A nanobody against a Bacillota CBS domain protein

An arginine on one of the target's loops offers a binder a positive charge, several hydrogen-bond donors and a long stem to lean against. It lies among other basic residues, with a leucine and an aspartate on a helix nearby. The target is a CBS domain-containing protein from Bacillota, possibly just one domain of it, and the binder is a nanobody.

Target sequence: MPPVRKVLDLTLPLEACPAVRAEDTLQEAVAVLRAGTGRGQTALLVVDEAGQPVGILTLELVLHAFEPDFVETSTWKLPVFWSTFFDDKCREQVRRKVRDVMQPLETVAALEARDPLPKALHAMASSGLPLLPVVRDGRVIGVLRINELIEAIGKAIG

Starting nanobody: QVQLAETGGGLVQPGGARTLSCAASESISNIDLMGWYRQAPGKPRELVAEISSYDKIFYGDSLKGRFTISRDNAANTVNLQMNNLAPEDTALYYCNAVLDIGYSDVDYWGQGTQVTVSS

A model of the two together, with the target as the first chain:
């Protein structure tokens, strides 16, 4: 029987993860995200000054930071000068710190290295996050990205 | 049931090198994870290194730069190359194998091989 694949088998090690610092500005983080767009990069790992993982910054979180305040009320019919409004919102947000926009790692359900892939699939689908931290022996050893899960599913279905 | 046999232990001088080998009773390509743990007197057992059948490797915190784990499918062994050994590396080293049986991981352990680094 072939061996059962575990989360560890699909884990991207920390040194291979695109990252920004918690004290970086949102402007700096957007620049890193833009540089990675051609490689399917949808999220960044956030690290502290010591290089330790402290959060996740997704494209969705970044975009939400720039979203107009009234969008949640379905007010798209209002006559709004969107270009001017967008420029003003960008000016407000570019100096924000990544730590103030990121999802803190302590609020993210981590995967264990020995976890089976179906559990990882469930966790990723339930969280809506494009990557999750992977732990072994009480330490974050890397991340599982949605890209690797999709590749594994594609291989299984043939 | 997986049977594991460790070899390669013994007395070694500080700064020396040693390779531990673990032979398995089943094909190692069919075992989900294999690895090495160690236990020094008065301390809890700690992970040294582990390797999956897909060649994914994880090293324990303080050992990564000096120790290397590898699989040898032809010999059906998992090996731990230890370099620059120091007295704090003195411990009983155990081989471990993990298989998923009935939706549960089952760990199998060898009897251990002693590595002693003289001071």
């Amino acid at each position: 029987m072939p061996p059962v694949r575990k989360v560890l088998d699909l884990t991207l090690p920390l040194e291979a993860c695109p990252a920004v610092r918690a004290e970086d500005t949102l402007q700096e983080a957007v620049a890193v995200l833009r540089a990675g767009t051609g490689r399917g990069q949808t999220a960044l790992l956030v690290v502290d000054e010591a290089g330790q993982p402290v959060g996740i910054l997704t494209l969705e979180l970044v975009l939400h930071a720039f979203e107009p305040d009234f969008v949640e009320t379905s007010t798209w019919k209002l006559p709004v000068f969107w270009s001017t409004f967008f420029d003003d919102k960008c000016r407000e947000q570019v100096r924000r710190k990544v730590r103030d926009v990121m999802q803190p790692l302590e609020t993210v359900a981590a995967l264990e290295a020995r976890d089976p892939l179906p559990k990882a699939l469930h966790a990723m689908a339930s969280s809506g996050l494009p990557l999750l931290p992977v732990v072994r022996d009480g330490r974050v050893i890397g991340v599982l990205r949605i890209n690797e899960l999709i590749e594994a599913i594609g291989k299984a279905i043939g | 049931q997986v049977q594991l046999a460790e070899t390669g232990g013994g007395l070694v001088q500080p700064g020396g090198a040693r390779t531990l080998s673990c032979a398995a009773s089943e094909s190692i390509s069919n075992i989900d994870l294999m690895g090495w743990y160690r236990q020094a007197p008065g301390k809890p057992r700690e992970l040294v290194a582990e390797i999956s059948s897909y060649d994914k490797i994880f090293y324990g915190d303080s050992l990564k730069g000096r120790f290397t784990i590898s699989r040898d499918n032809a010999a059906n062994t998992v090996n731990l190359q230890m370099n620059n050994l120091a007295p704090e590396d003195t411990a009983l080293y155990y081989c471990n194998a993990v298989l998923d049986i009935g939706y549960s991981d089952v760990d199998y352990w060898g009897q251990g091989t002693q590595v002693t680094v003289s001071s």

None of these binders has been made or tested, and all structures and binding effects are predictions. Numbering runs sequentially along each chain and follows no antibody scheme. Every swap is in the nanobody, and each variant is compared with the baseline, the best design so far.

1. Q: What comes of D to V at position 32 in CDR1, with D to Q at position 105 and D to E at position 107 in CDR3? A: Predicted binding is greatly reduced. In the baseline, D32 and D105 form salt bridges with the target's K6, and D107 with its R114. The variant cannot be placed reliably, so its contacts are unknown. Removing acids from a basic site is a plausible cause, though no swap is isolated.

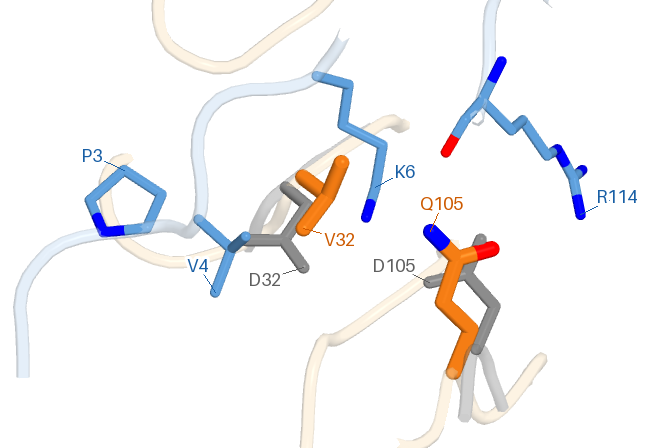
D to V at position 32 and D to Q at position 105, overlaid on the baseline pose near the target's K6 and R114, with old side chains gray, new ones orange and target residues blue. Each close-up shows one of several predicted models, with close polar atoms joined by dashes; the text counts only contacts that most of the models share.

2. Q: How about D to E at position 105 and D to S at position 107? A: The predicted effect is strongly negative. No dependable pose emerges. Glutamate keeps the charge that faced the target's K6, whereas serine cannot replace the salt bridge to its R114, making position 107 the likelier culprit. The baseline stays.

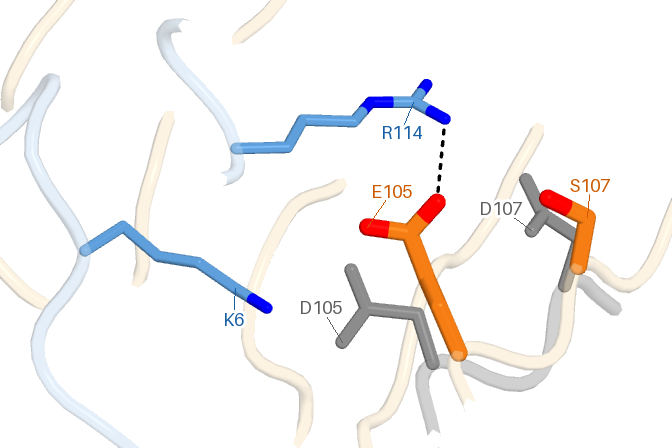
D to E at position 105 and D to S at position 107, beside the target's K6 and R114.

3. Q: Suppose we try Y to F at position 54 in CDR2 and D to G at position 107? A: The pair is expected to hurt badly. Y54 rests against the target's P3, R5 and D9, and phenylalanine keeps its ring. Glycine removes the acid facing the target's R114, which seems more disruptive, although the pose is too uncertain to tell.

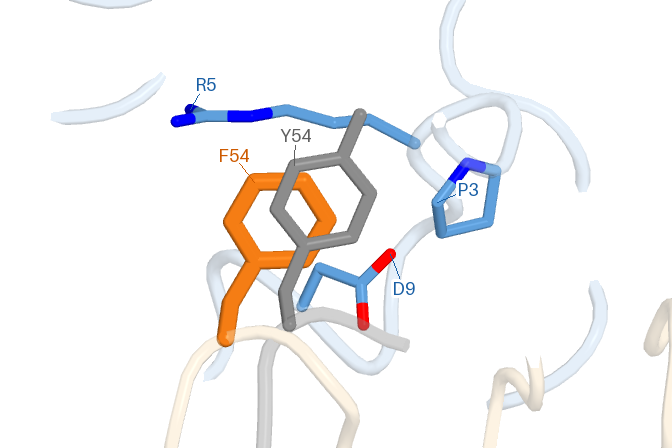
Y to F at position 54, with the target's P3, R5 and D9.

4. Q: What about S to T at position 29 in CDR1 and D to E at position 107? A: Predicted binding is reduced, and the variant's placement is doubtful. S29 only grazes the target's P3, so suspicion falls on position 107. Glutamate has the same charge but an extra carbon, suggesting that the bridge to the target's R114 depends on reach too.

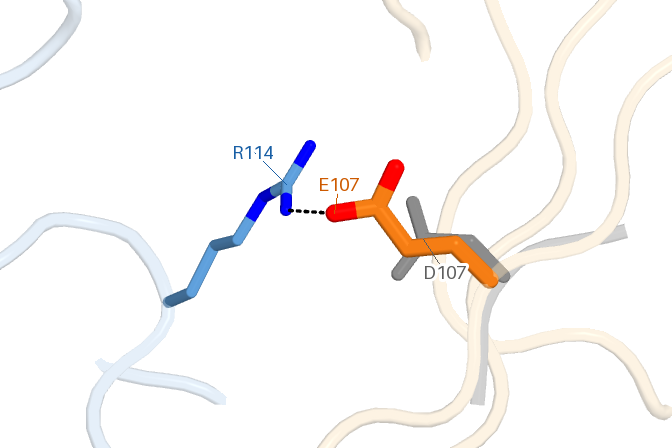
D to E at position 107, next to the target's R114.

5. Q: What follows from V to L at position 98 and D to N at position 105, both in CDR3? A: The predicted effect is positive, and this becomes the baseline. Valine hardly reached the target's R114, while the longer leucine lies against it. N105 trades a salt bridge for hydrogen bonds to the target's K6 and R114 backbone; an amide can donate as well as accept. The binder's L33 slips away from both residues. Either swap could account for the gain.

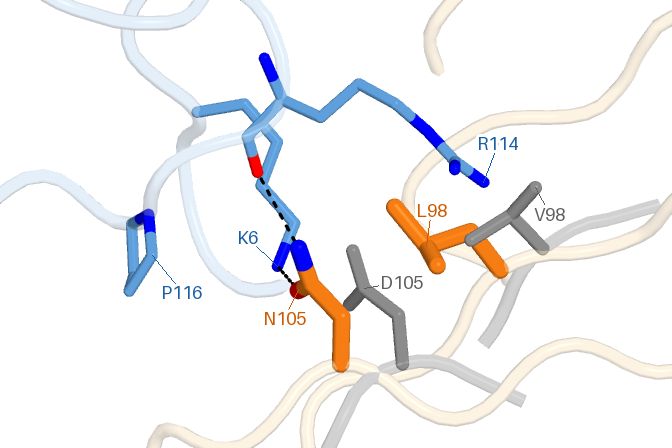
V to L at position 98 and D to N at position 105, among the target's K6, R114 and P116.

6. Q: Now take Y to F at position 59 in CDR2 and D to R at position 100 in CDR3: what happens? A: Predicted binding is sharply reduced, with no trustworthy pose. Y59 hydrogen-bonds to the target's R139 through its own backbone, which phenylalanine retains. D100 touches the target's V4 and now pairs with its K6, so an arginine there probably turns attraction into repulsion.

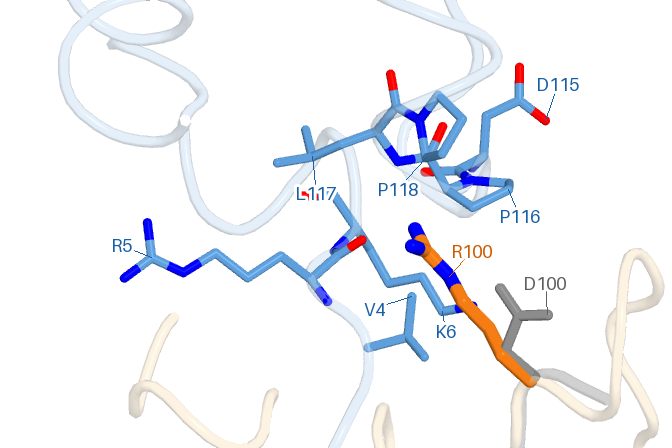
D to R at position 100, overlaid on the baseline pose near the target's V4, R5 and K6.

7. Q: What do L to I at position 33 in CDR1, Y to A at position 54 and Y to G at position 103 in CDR3 do? A: Together they are expected to help, and all are carried forward. I33 sits against the target's K6 and R114, where leucine had little contact. A54 keeps the target's D9 but gives up R5, and G103 leaves the target's P116 and P118. The binder's D32 and S53 also lose their hold on the target's V4 and P3, respectively. The branched isoleucine may fit better, but so many losses leave the gain only partly explained.

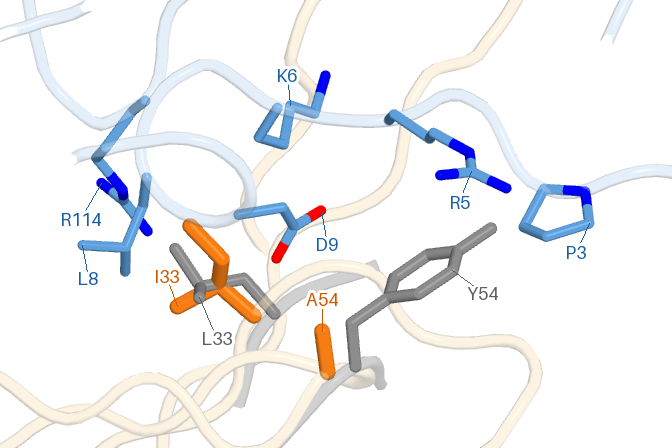
Y to A at position 54 and L to I at position 33, with the target's R5, K6, D9 and R114.

8. Q: And A to I at position 54, L to V at position 98 and G to Y at position 103? A: The predicted effect is negative. I54 adds the target's P2 to its D9 contact, V98 still meets the target's R114, and Y103 reaches its P118. The contacts do not explain the drop, a reminder that touching more of the target need not help.

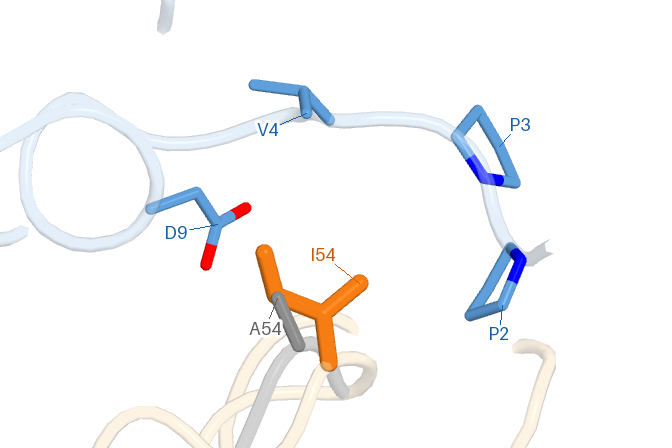
A to I at position 54, near the target's P2 and D9.

9. Q: Where do E to Y at position 50 in CDR2 and L to I at position 98 lead? A: These swaps are expected to hurt severely, and the model finds no convincing pose. E50 forms a salt bridge with R136 on a target strand, which a bulky, neutral tyrosine cannot do. That looks more serious than reshaping the side chain against the target's R114.

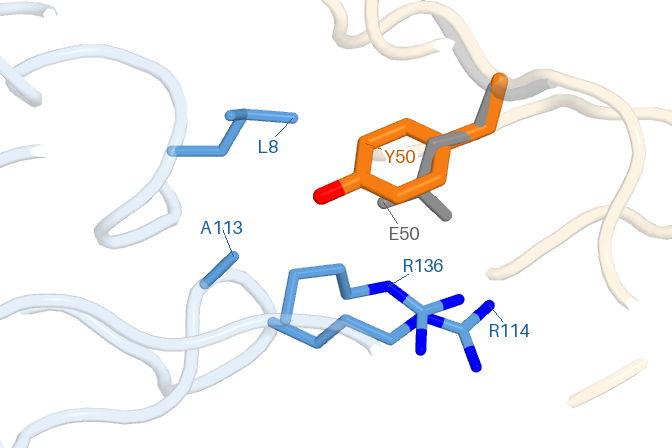
E to Y at position 50, overlaid on the baseline pose near the target's R114 and R136.

10. Q: What if A to M at position 54 accompanies L to I at position 98? A: Predicted binding is reduced. M54 extends to the target's P2 while keeping D9, and I98 stays against its R114, but the binder's D100 loses its salt bridge to the target's K6. As in variant 8, position 54 grows while L98 is replaced, so either may be responsible.

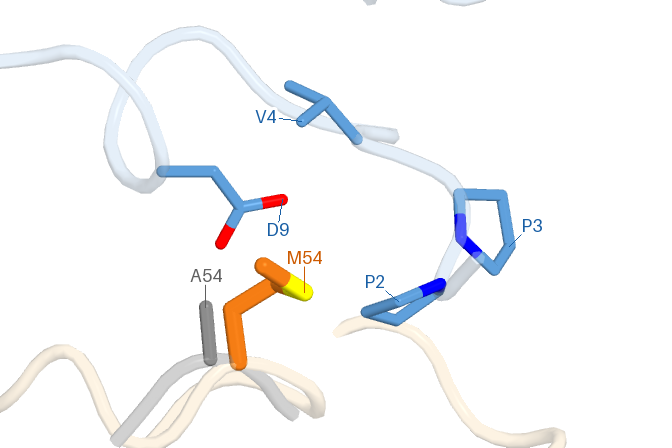
A to M at position 54, near the target's P2 and D9.

11. Q: How do L to F at position 98 and D to A at position 107 fare? A: The predicted effect is strongly negative, and the pose is unresolved. Both baseline residues meet the target's R114. Alanine removes the countercharge, and a rigid ring may crowd the space that leucine fills.

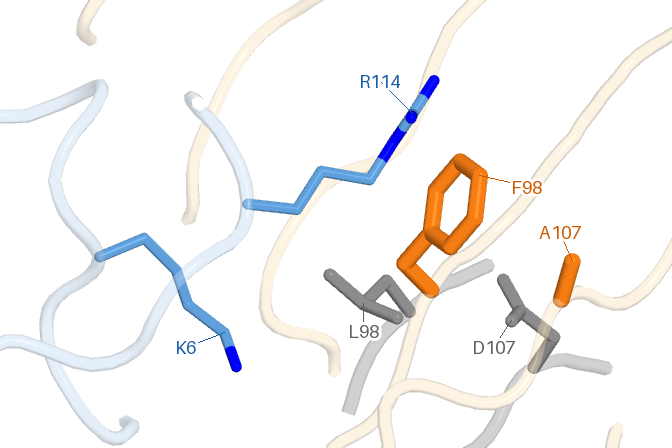
L to F at position 98 and D to A at position 107, with the target's K6 and R114.

12. Q: What of D to L at position 32, I to V at position 33 and L to I at position 98? A: Predicted binding is much reduced, with no reliable placement. Leucine cannot form D32's salt bridge to the target's K6, and valine shortens the side chain lying against its K6 and R114. Variant 10 kept a pose with I98, which points tentatively to the CDR1 swaps.

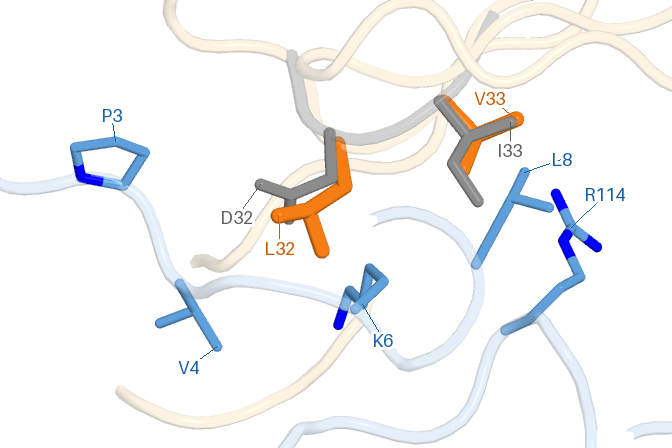
D to L at position 32 and I to V at position 33, overlaid on the baseline pose near the target's K6 and R114.

13. Q: Consider E to R at position 50, Y to D at position 59 and, in CDR3, N to Y at position 96: what results? A: The trio is expected to hurt greatly. Without a credible pose, we can only infer why. R50 would face the target's R136 with a like charge, tyrosine displaces the amide that hydrogen-bonds to its R114, and D59 might disturb the backbone bond to its R139.

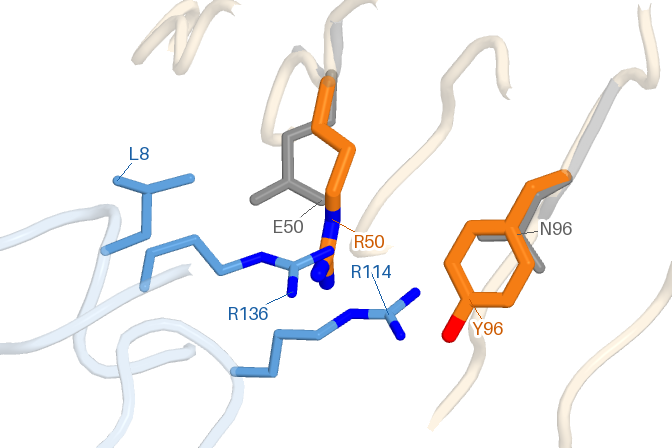
E to R at position 50 and N to Y at position 96, overlaid on the baseline pose near the target's R114 and R136.

14. Q: What happens with K to W at position 56 in CDR2 and L to Y at position 98? A: Predicted binding is steeply reduced, and the binder's position is uncertain. K56 lies along the target's L8 and D9, and L98 against its R114. Both flexible side chains become rigid aromatics, which may be too bulky here.

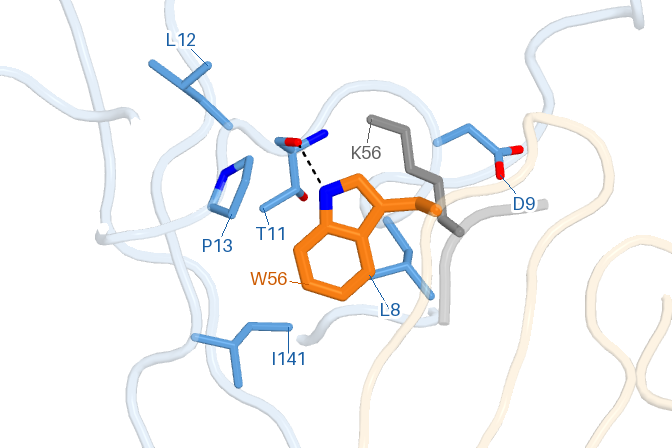
K to W at position 56, beside the target's L8, D9 and T11.

15. Q: What about S to V at position 52 and F to L at position 58, both in CDR2? A: The predicted effect is heavily negative, with no settled pose. S52 hydrogen-bonds to the target's D9, and F58 covers its R136, D137, R139 and I141. Valine would put a branched, nonpolar group beside a carboxylate, while leucine changes the shape of the other contact. Their effects cannot be separated.

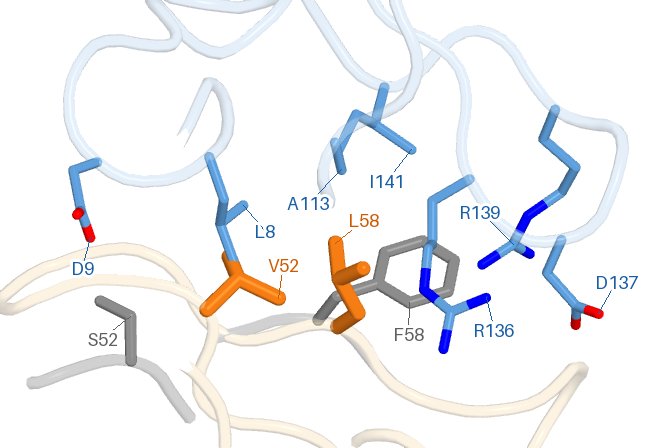
S to V at position 52 and F to L at position 58, overlaid on the baseline pose near the target's D9, R136, R139 and I141.

16. Q: How about D to E at position 32 and S to R at position 52? A: This is expected to hurt a great deal, and again the pose is unreliable. Glutamate lengthens the acid facing the target's K6. Arginine could in principle pair with the target's D9, but may be too large for serine's place.

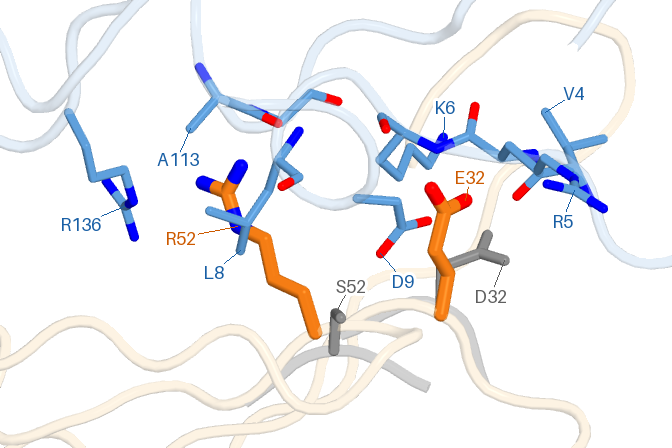
D to E at position 32 and S to R at position 52, overlaid on the baseline pose near the target's K6 and D9.

17. Q: What comes of S to G at position 52 and F to V at position 58? A: Predicted binding is improved, giving a new baseline. G52 only brushes the target's L8 and D9, but the neighboring binder residue S53 gains hydrogen bonds to the target's D9 and P3 backbone. V58 keeps the target's R136 and I141, drops D137 and R139, and gains L8. Salt bridges from the binder's D32 to the target's K6, and from its framework D61 to the target's R139, are lost. Smaller side chains may let CDR2 settle closer, and crowding at position 52 would also fit variants 15 and 16.

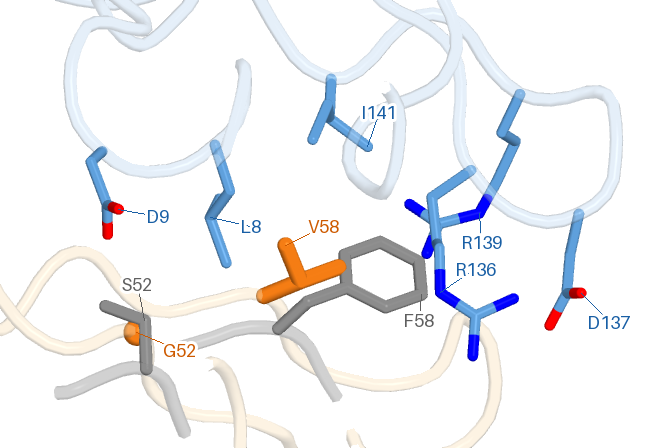
S to G at position 52 and F to V at position 58, with the target's L8, D9, R136 and I141.

18. Q: And K to W at position 56, N to D at position 96 and D to E at position 107? A: The predicted effect is strongly negative, and no firm pose is found. Tryptophan replaces a lysine that now also hydrogen-bonds to the target's T11 backbone. The other swaps alter partners of the target's R114. Both W56 and E107 appeared in earlier losing variants, so D96 cannot be judged separately.

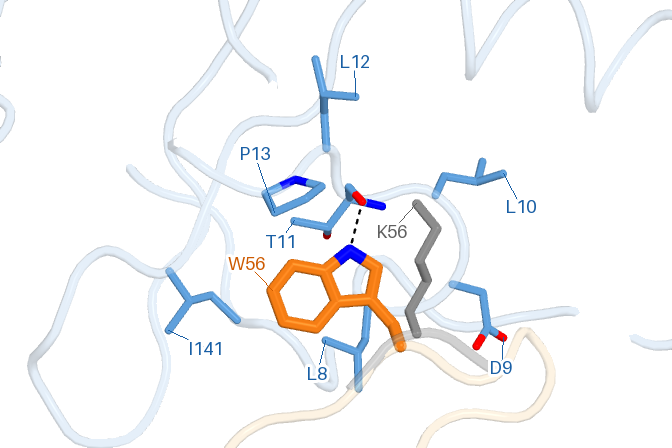
K to W at position 56, near the target's L8, D9 and T11.

The best design is variant 17, which carries the swaps from variants 5, 7 and 17. Its predicted binding is greatly improved over the start, and its interface is modelled with confidence.

Final nanobody: QVQLAETGGGLVQPGGARTLSCAASESISNIDIMGWYRQAPGKPRELVAEIGSADKIVYGDSLKGRFTISRDNAANTVNLQMNNLAPEDTALYYCNALLDIGGSNVDYWGQGTQVTVSS

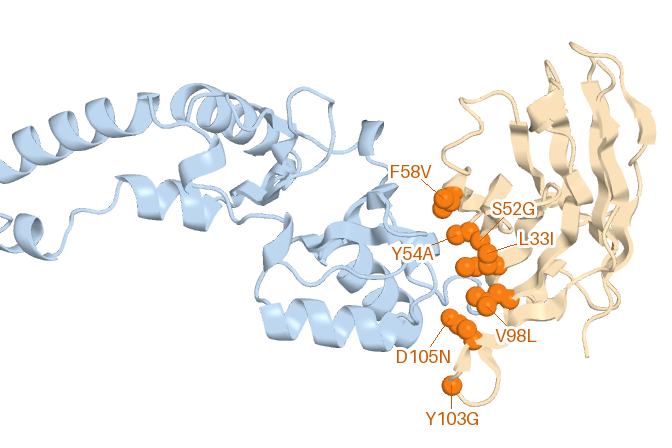
The whole final complex, with the target pale blue, the binder pale orange and the side chains that differ from the start as orange spheres.

Since swaps always came in groups, what this target wants is an inference. The predictions favor surrounding its R114 with complementary binder residues: D107 and E50 for salt bridges, Y37, N96 and N105 for hydrogen bonds, and aliphatic I33 and L98 for close contact. E50 and the framework's Y37 also hold the target's R136. The target's K6 takes an acid at binder position 100 and the amide at 105, while the binder's D32 ends up paired with the target's R5.

In CDR2, the predictions favor small residues at positions 52 and 54, with S53 hydrogen-bonding to the target's D9. They also favor a flexible K56 along the target's L8 and D9, and a compact V58 against its L8 and I141.

They argue against replacing D107, even with glutamate, and against removing or reversing the charges at binder positions 32, 50 and 100. Aromatics at positions 56 and 98, and side chains larger than serine at 52, appear only in variants with much poorer predicted binding.